Tuning a minibinder for a calcineurin-like phosphoesterase

The target is a calcineurin-like phosphoesterase domain-containing protein from Pseudomonadota. Its site is built mostly from loops and offers basic, small polar and aromatic surfaces.

Target sequence: MKRFLSFCALAALAGTLAAQPVSFGLFGDMPYSRWEREQLPALLNEINRKPLAFVVHDGDFKSGGSVCSDEVFLDMLDVFQSSLHPLVFVPGDNEWTDCHRKNNGGYDPLERLAKLRELFFAGDTALGQRPLKLERQSSDPAFAAYRENVRWEAGGALFVGLNVTGSDNNYHGPHRSGGPVPEFIERSAANRAWLAQAFELARKRKLAGVMVIIQANPEFEAASAGNFKPGYRDFLIQLREETQAFAGQVVLVHGDSHHQQINQPLLDAAAREVVKNFTRVETYGSPFLGWVKGTVDVADPKVFRFEPRRWNPSGQ

Starting minibinder, 67 residues: MKPLTDEEEEELEELQDQFQDAMIEIYHILEYGQLDGSSSAVINRLIYYILKAIKLFLKMFKLIFLR

The predicted pose of the binder on its target:
């Protein structure tokens, strides 16, 4: 009896080890003020105390009204590197696309994007104190510039970062009309290839889920009404097509609107039916502080679970 | 209401960003507290950002309707 129970318990444990849940954190669109910047260490301490595989900042680490200086970039690099968990950063429009504005210092947006690539996307690991190996699109010579386009696997899902930002994805450049500018065209081709390759890989490896992470709110509701913004049109079409062809669950994580929400805003091509295997998760944003705890669990038919966690500076 | 030029749209976006920043400061003072009823510095800071927000709103209104 004792030997028999020990053997059965060991076999049961071996059977369950193949399907362990993995948890992670999502936040973005902060800090937008000195006060928020002062709160960041406490917010990161809360996140650091959780048993997470990684954390994602989905962009906009400064307000739209503040300067795009090297000092701001280096300060935020230091903050991201202080994370005990691996931290994946996805860039937003506030740190490059909009930097041409007078309030933002009158920088060349493409020079600021190059600076982000130099500072935040060097090497083959995530930021933070614990390593996470990332596959970067820049390892392909055809896409050598796109260090910010990344993917990694965890818990039976694929996670994919893409440079898709607010301000209409840089469709117009620093102009308010016209476009598409050459940078948008080139980056859109890179993003299209990376997203397609991600879904191909997920199908080949029979992964249960794909999480796509961008900064922009791509305006699902306007698109469903036939009013695509030109910077997001092709991305949304591709995302829908890839999602409908994928047997598992698909999540888009984004920020930009500063309105934490979880819903299913993606409709089919006829704009009649919800694409049932798709979920949108929008992170918190200034002035509302918090993070979203996600969990990948291949034993769950929904694959992904999300728990919004509004942060309270009192620690209560 | 007549369409804004590209220059006027850029100015409006810059004003909207500054207005958002001011509203964020007001929200933080009111929500997270640093307004304890006994601190004139906190009250003065709140008044400063409220007046700044009003000034920025009036600039946006003028740009849209009175240009």

All structures and binding effects here are computed, not measured. The binder lays its first helix across the site, and each step mutates the baseline, meaning the best design so far.

Step 1. If we introduce D21G+I24F+E25W, should we expect the binder to improve?

Prediction: No, expect a large decline. In the baseline, binder Asp21 hydrogen-bonds to target Ser63, Ile24 rests against target Tyr32 and Pro287, and Glu25 grazes target Ser33 and Arg34. The variant cannot be placed reliably. Glycine removes a hydrogen-bonding side chain and the rings may crowd the site, but these effects cannot be separated.

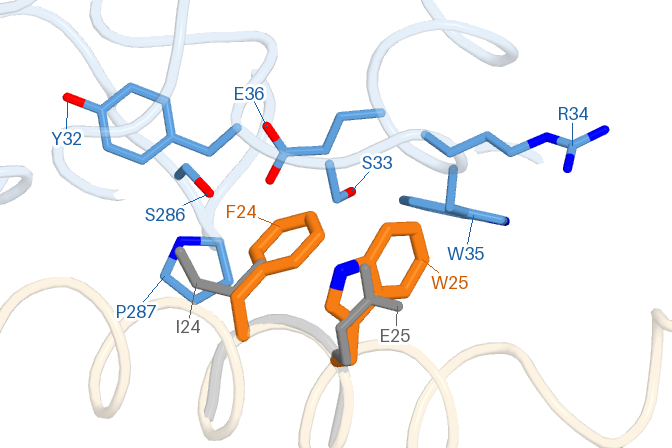
I24F+E25W overlaid on the baseline pose near target Tyr32, Ser33 and Pro287, with old side chains gray, new ones orange and target residues blue. Only one of the repeated predictions is pictured each time, with dashes for its possible hydrogen bonds; the discussion ignores those that don't recur across predictions.

Step 2. Does Q20M+E25N improve complementarity at the interface?

Prediction: No, binding is about unchanged. Binder Gln20 only brushes target Tyr32 and His258, and methionine finds no lasting partner. Binder Asn25 stays marginally in reach of target Ser33. Both positions appear peripheral, and the baseline stays.

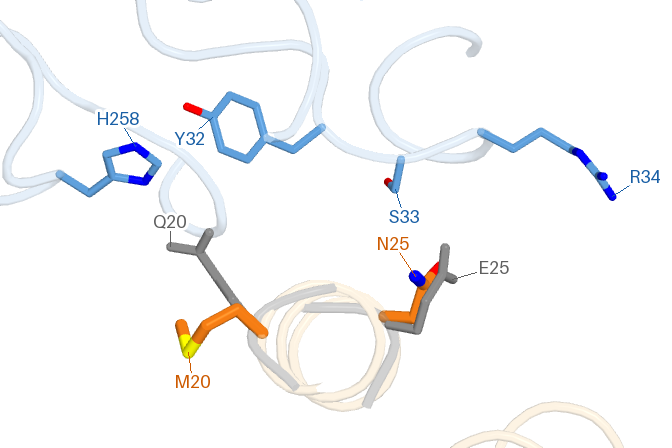
Q20M+E25N beside target Tyr32, Ser33, Arg34 and His258.

Step 3. Does D21N+E25L give the target a stronger partner than the baseline?

Prediction: No, a weaker one. The binding mode becomes uncertain, leaving the fate of binder Asp21's hydrogen bond to target Ser63 unknown. Asparagine keeps aspartate's shape without its charge, so the carboxylate may matter, though binder Leu25 could also be responsible.

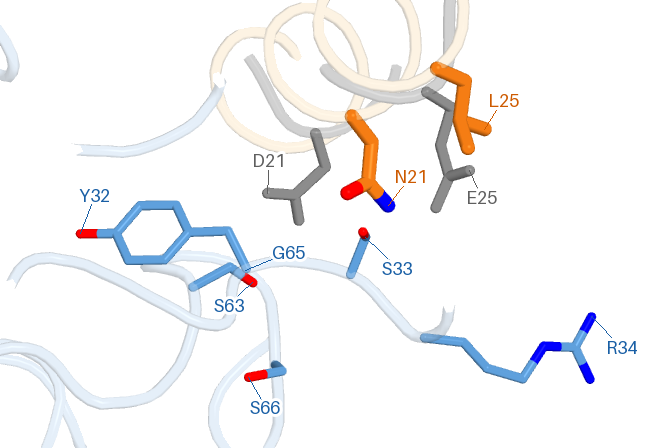
D21N+E25L with target Ser33, Arg34, Ser63 and Gly65.

Step 4. What does D6Y+I24W+Y32M do to affinity?

Prediction: It reduces it. In the baseline, binder Asp6 lies against target Arg176, and the binder's own Tyr32 against target Trp35 and Pro313. No dependable arrangement emerges for the variant. Tryptophan may be too large for binder Ile24's place beside target Pro287, and methionine gives up an aromatic face.

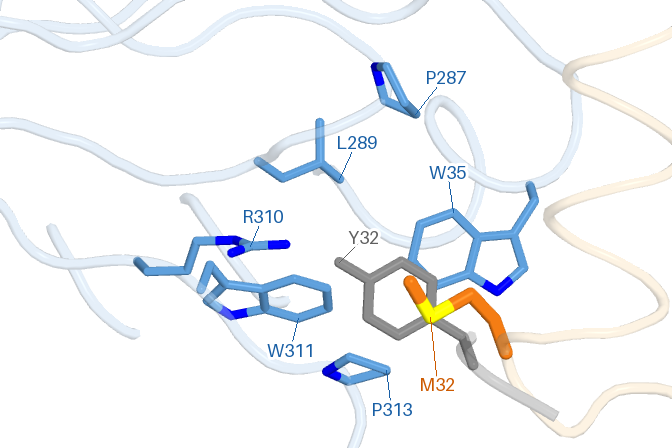
Y32M near target Trp35, Pro287 and Pro313.

Step 5. Is E14D+D21H+H28F an improvement over the baseline?

Prediction: No, it is a large setback. Binder Glu14, Asp21 and His28 hydrogen-bond to the target's Lys102 backbone, Ser63 and Glu36, respectively. Shortening the first and changing the chemistry of the others plausibly disrupts these bonds, although the variant's placement is too uncertain to tell.

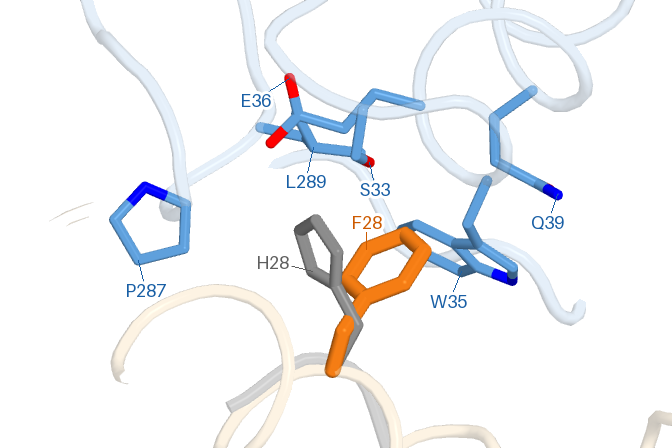
H28F overlaid on the baseline pose near target Ser33, Trp35 and Glu36.

Step 6. How would you characterise the effect of E10D+Q18L+H28N on binding?

Prediction: Strongly favourable, and this becomes the baseline. Where binder Glu10 hardly reaches the target, the shorter Asp10 hydrogen-bonds to its His100, forms a salt bridge with Arg101 and leans on Arg176. Binder Leu18 keeps glutamine's contact with target Asn103 and also covers Gly65, whose lack of a side chain allows close approach. Binder Asn28 stays against target Trp35 and hydrogen-bonds to Ser33 instead of Glu36.

Binder Glu14 and Asp21 also gain hydrogen bonds to the target backbone at Asn103 and Gly65, respectively. This suggests a better-seated helix, even though binder Asp17 now nears the like-charged target Asp98. No single mutation can be credited.

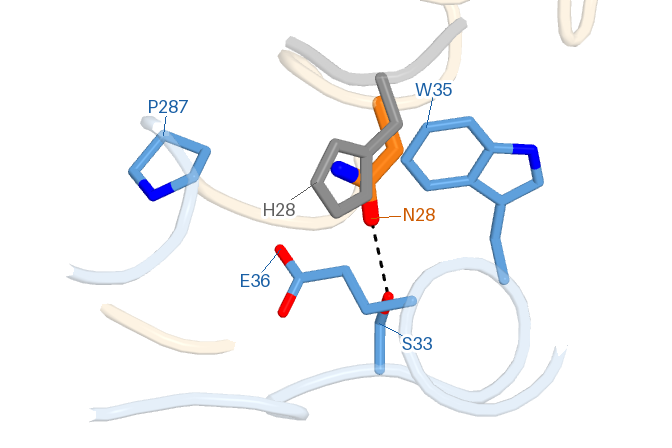
H28N among target Ser33, Trp35, Glu36 and Pro287.

Step 7. If we introduce E14W+D17N+Y32I, should we expect improvement?

Prediction: No, expect a steep decline. Binder Trp14 loses glutamate's hydrogen bonds to the backbone of target Lys102 and Asn103. Binder Asn17 trades a salt bridge with target Arg101 for a hydrogen bond to the Gly64 backbone, and binder Ile32 retains only target Trp35. Binder Asp10 also releases target His100 and Arg101. Removing acids probably weakens the match to this basic patch.

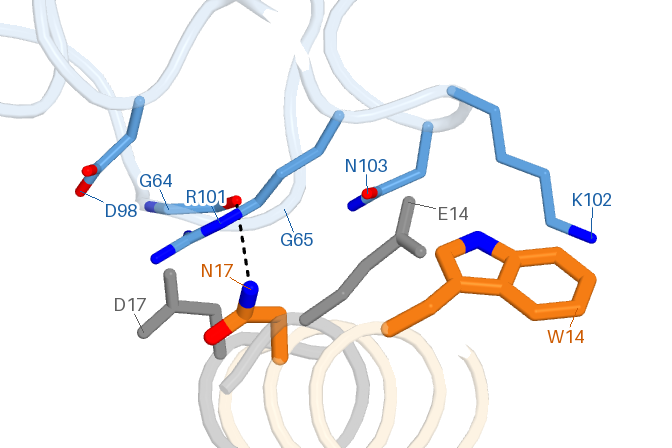
E14W+D17N facing target Gly64, Arg101, Lys102 and Asn103.

Step 8. Does D10W+Q20T+Y32N improve the fit to the target?

Prediction: No, binding worsens. Binder Trp10 still hydrogen-bonds to target His100 but cannot form the Arg101 salt bridge. Binder Asn32 still meets target Trp35 and Pro313 but lacks tyrosine's hydrogen bond to the Pro287 backbone. Binder Thr20 makes no lasting contact, and Glu14 loses its bond to target Lys102. The lost polar links may together explain the decline.

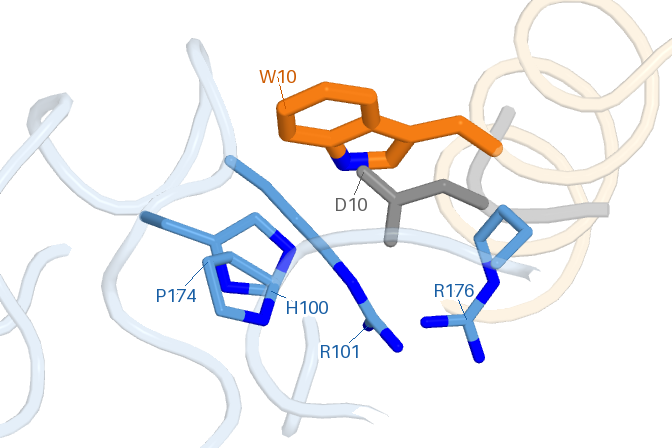
D10W beside target His100, Arg101 and Arg176.

Step 9. Does D17G+I29T+Q34H give the target a stronger partner?

Prediction: No, a weaker one. Binder Gly17 escapes the like charge of target Asp98 but forfeits the Arg101 salt bridge, and binder Asp10 loses its bridge too. Binder Leu18 and Asp21 let go of target Gly65, perhaps because glycine loosens the helix. Binder His34 drops glutamine's contact with target Trp35, while position 29 has no regular partner before or after.

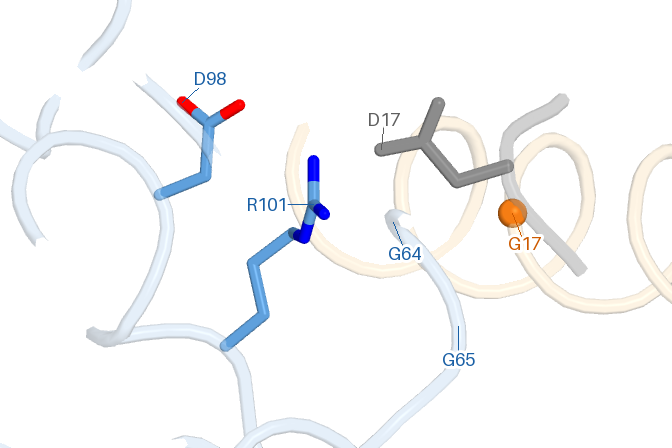
D17G near target Gly64, Gly65, Asp98 and Arg101.

Step 10. What does D6Y+D10N+Q34W do to affinity?

Prediction: It leaves it about the same, so the baseline stays. Binder Tyr6 extends its contact from target Arg176 to Ser177 and Gly178. Binder Asn10 keeps the hydrogen bond to target His100 without the Arg101 salt bridge, and binder Trp34 loses touch with target Trp35. Either gains offset losses, or the lost contacts matter little.

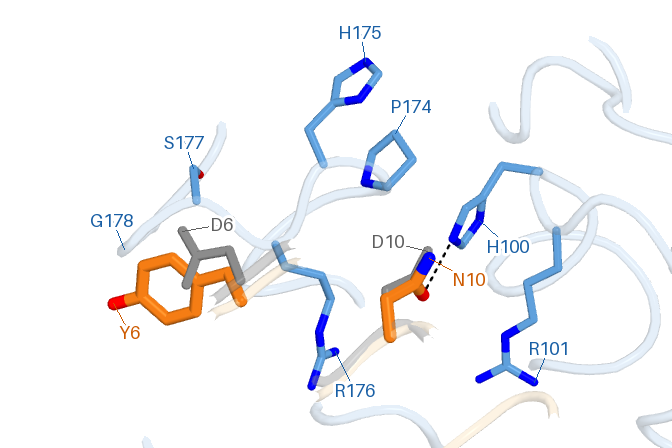
D6Y+D10N with target His100, Arg101, Arg176, Ser177 and Gly178.

Step 11. Is E13A+D21E+Y27R an improvement over the baseline?

Prediction: No, it is far worse, with no trustworthy placement. Alanine cannot make binder Glu13's salt bridges to target Arg101 and Arg176. Glutamate may overreach binder Asp21's partners, target Ser63 and Gly65. Binder Tyr27 lies on target Pro287 and Phe288 and hydrogen-bonds to Arg310, which could repel an incoming arginine.

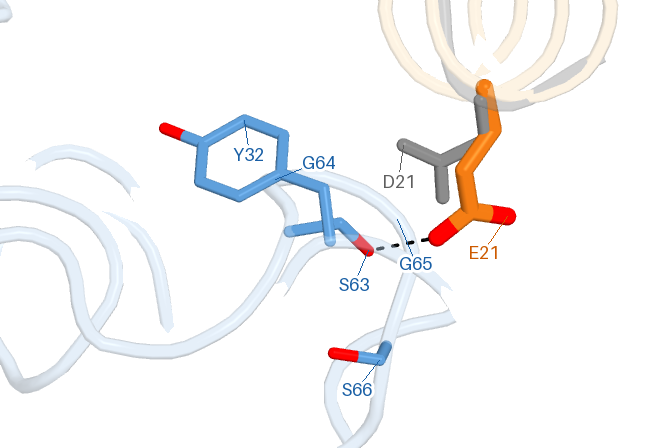
D21E beside target Ser63, Gly64, Gly65 and Ser66.

Step 12. How does I24Y+Y27F affect binding?

Prediction: Very unfavourably. Binder Tyr24 keeps isoleucine's contacts with target Tyr32, Ser286 and Pro287 and adds His258. Binder Phe27, lacking the hydroxyl, loses the hydrogen bond to target Arg310, along with the Phe288 contact. Farther away, binder Glu14 rearranges and Asp10 loses its bonds to target His100 and Arg101, so the added bulk may shift the whole helix.

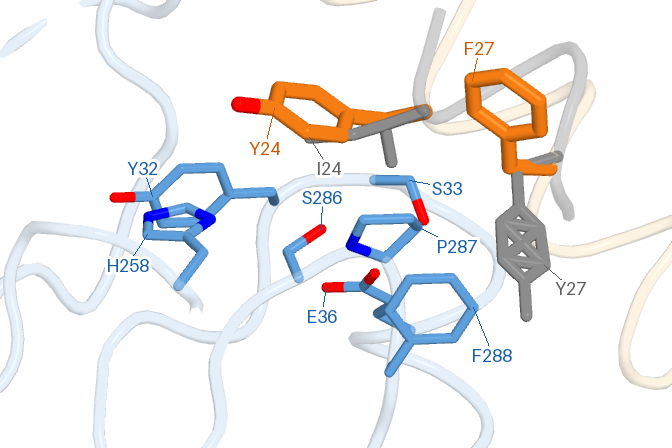
I24Y+Y27F against target Tyr32, His258, Pro287 and Phe288.

Step 13. If we introduce L18Q+Q20E, should we expect improvement?

Prediction: No, expect a decline. The restored binder Gln18 leaves target Gly65 and only skims Asn103, while binder Glu20 finds no stable partner. Binder Asp10 again loses its bonds to target His100 and Arg101. Since position 20 tolerates methionine in step 2, losing leucine seems the likelier cause, though the new charge may contribute.

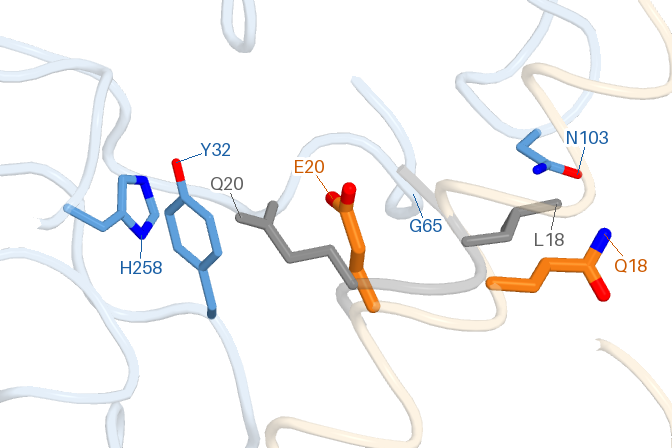
L18Q+Q20E with target Tyr32, Gly65, Asn103 and His258.

Step 14. Does E9Q+F19Y improve complementarity at the interface?

Prediction: Yes, binding improves, and this becomes the baseline. Binder Gln9 settles against target Arg176, which Glu9 scarcely reaches. Binder position 19 has no persistent target contact with either ring. The closer fit at Arg176 may help, but an indirect effect of Tyr19 is also possible.

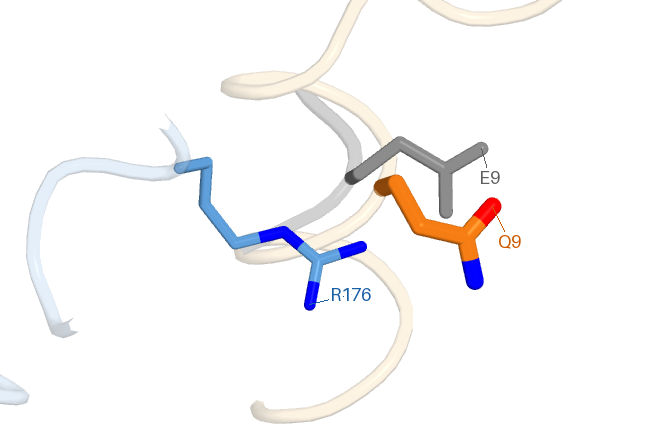
E9Q beside target Arg176.

Step 15. Does E25N+I47T give the target a stronger partner?

Prediction: No, a weaker one. Binder Asn25 keeps only a faint contact with target Ser33, as in the neutral step 2, and position 47, on the second helix, engages the target in neither form. Direct contacts do not explain the result. Threonine may disturb the binder's fold, which would fit binder Asp10 losing its bridge to target Arg101 and binder Asp21 its bond to target Gly65.

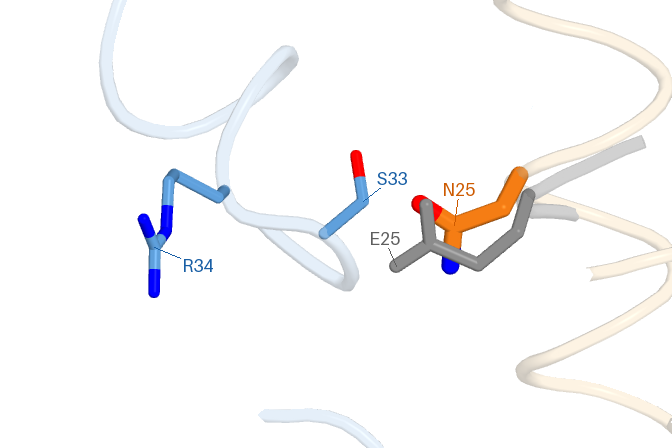
E25N near target Ser33 and Arg34.

Step 16. What does E8Q+E13D do to affinity?

Prediction: It reduces it. Binder Glu13 forms salt bridges with target Arg101 and Arg176, whereas the shorter Asp13 holds only Arg176. Binder position 8 has no consistent target contact either way, so lost reach is the likelier explanation.

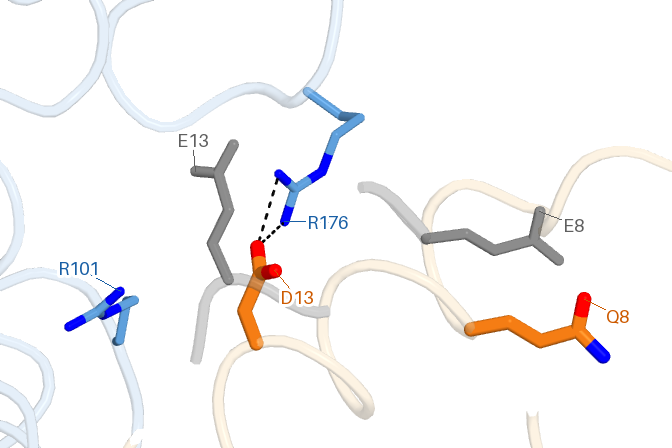
E8Q+E13D with target Arg101 and Arg176.

The best design carries E9Q+E10D+Q18L+F19Y+H28N, from steps 6 and 14. It is predicted to bind far better than the start, with a confidently modelled interface.

Final sequence: MKPLTDEEQDELEELQDLYQDAMIEIYNILEYGQLDGSSSAVINRLIYYILKAIKLFLKMFKLIFLR

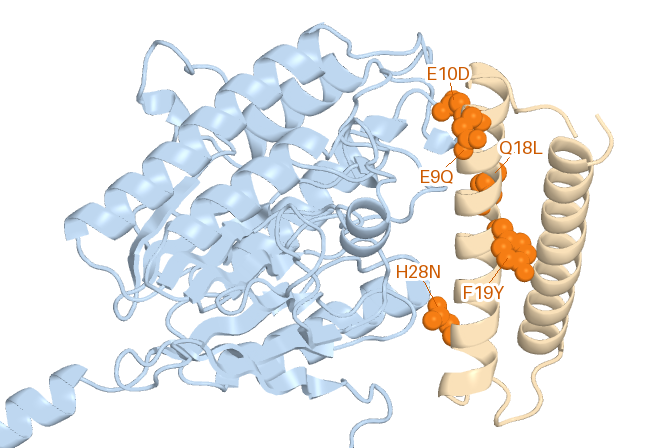
The final complex, with the target pale blue, the binder pale orange and side chains changed from the start as orange spheres.

The predictions favor a helix with an acidic stretch facing target His100, Arg101 and Arg176. On the binder, that means a short hydrogen-bonding residue at 10, glutamate's reach at 13 and 14, and aspartate at 17, with neutral Gln9 alongside. Midway, they favor binder Leu18 against target Gly65 and Asn103, and binder Asp21 bonding to target Ser63 and Gly65. Farther along, they favor binder Ile24 against target Pro287, binder Asn28 bonding to target Ser33 and Glu36, and binder tyrosines at 27 and 32, which offer both rings and hydroxyls.

They disfavor aromatic bulk at binder position 24, replacing Asp21 or either of those tyrosines, shortening Glu13, and stripping the acids from 14 and 17. Even positions away from the interface, such as binder Ile47, deserve caution. Because every step combines mutations, each of these preferences remains an inference.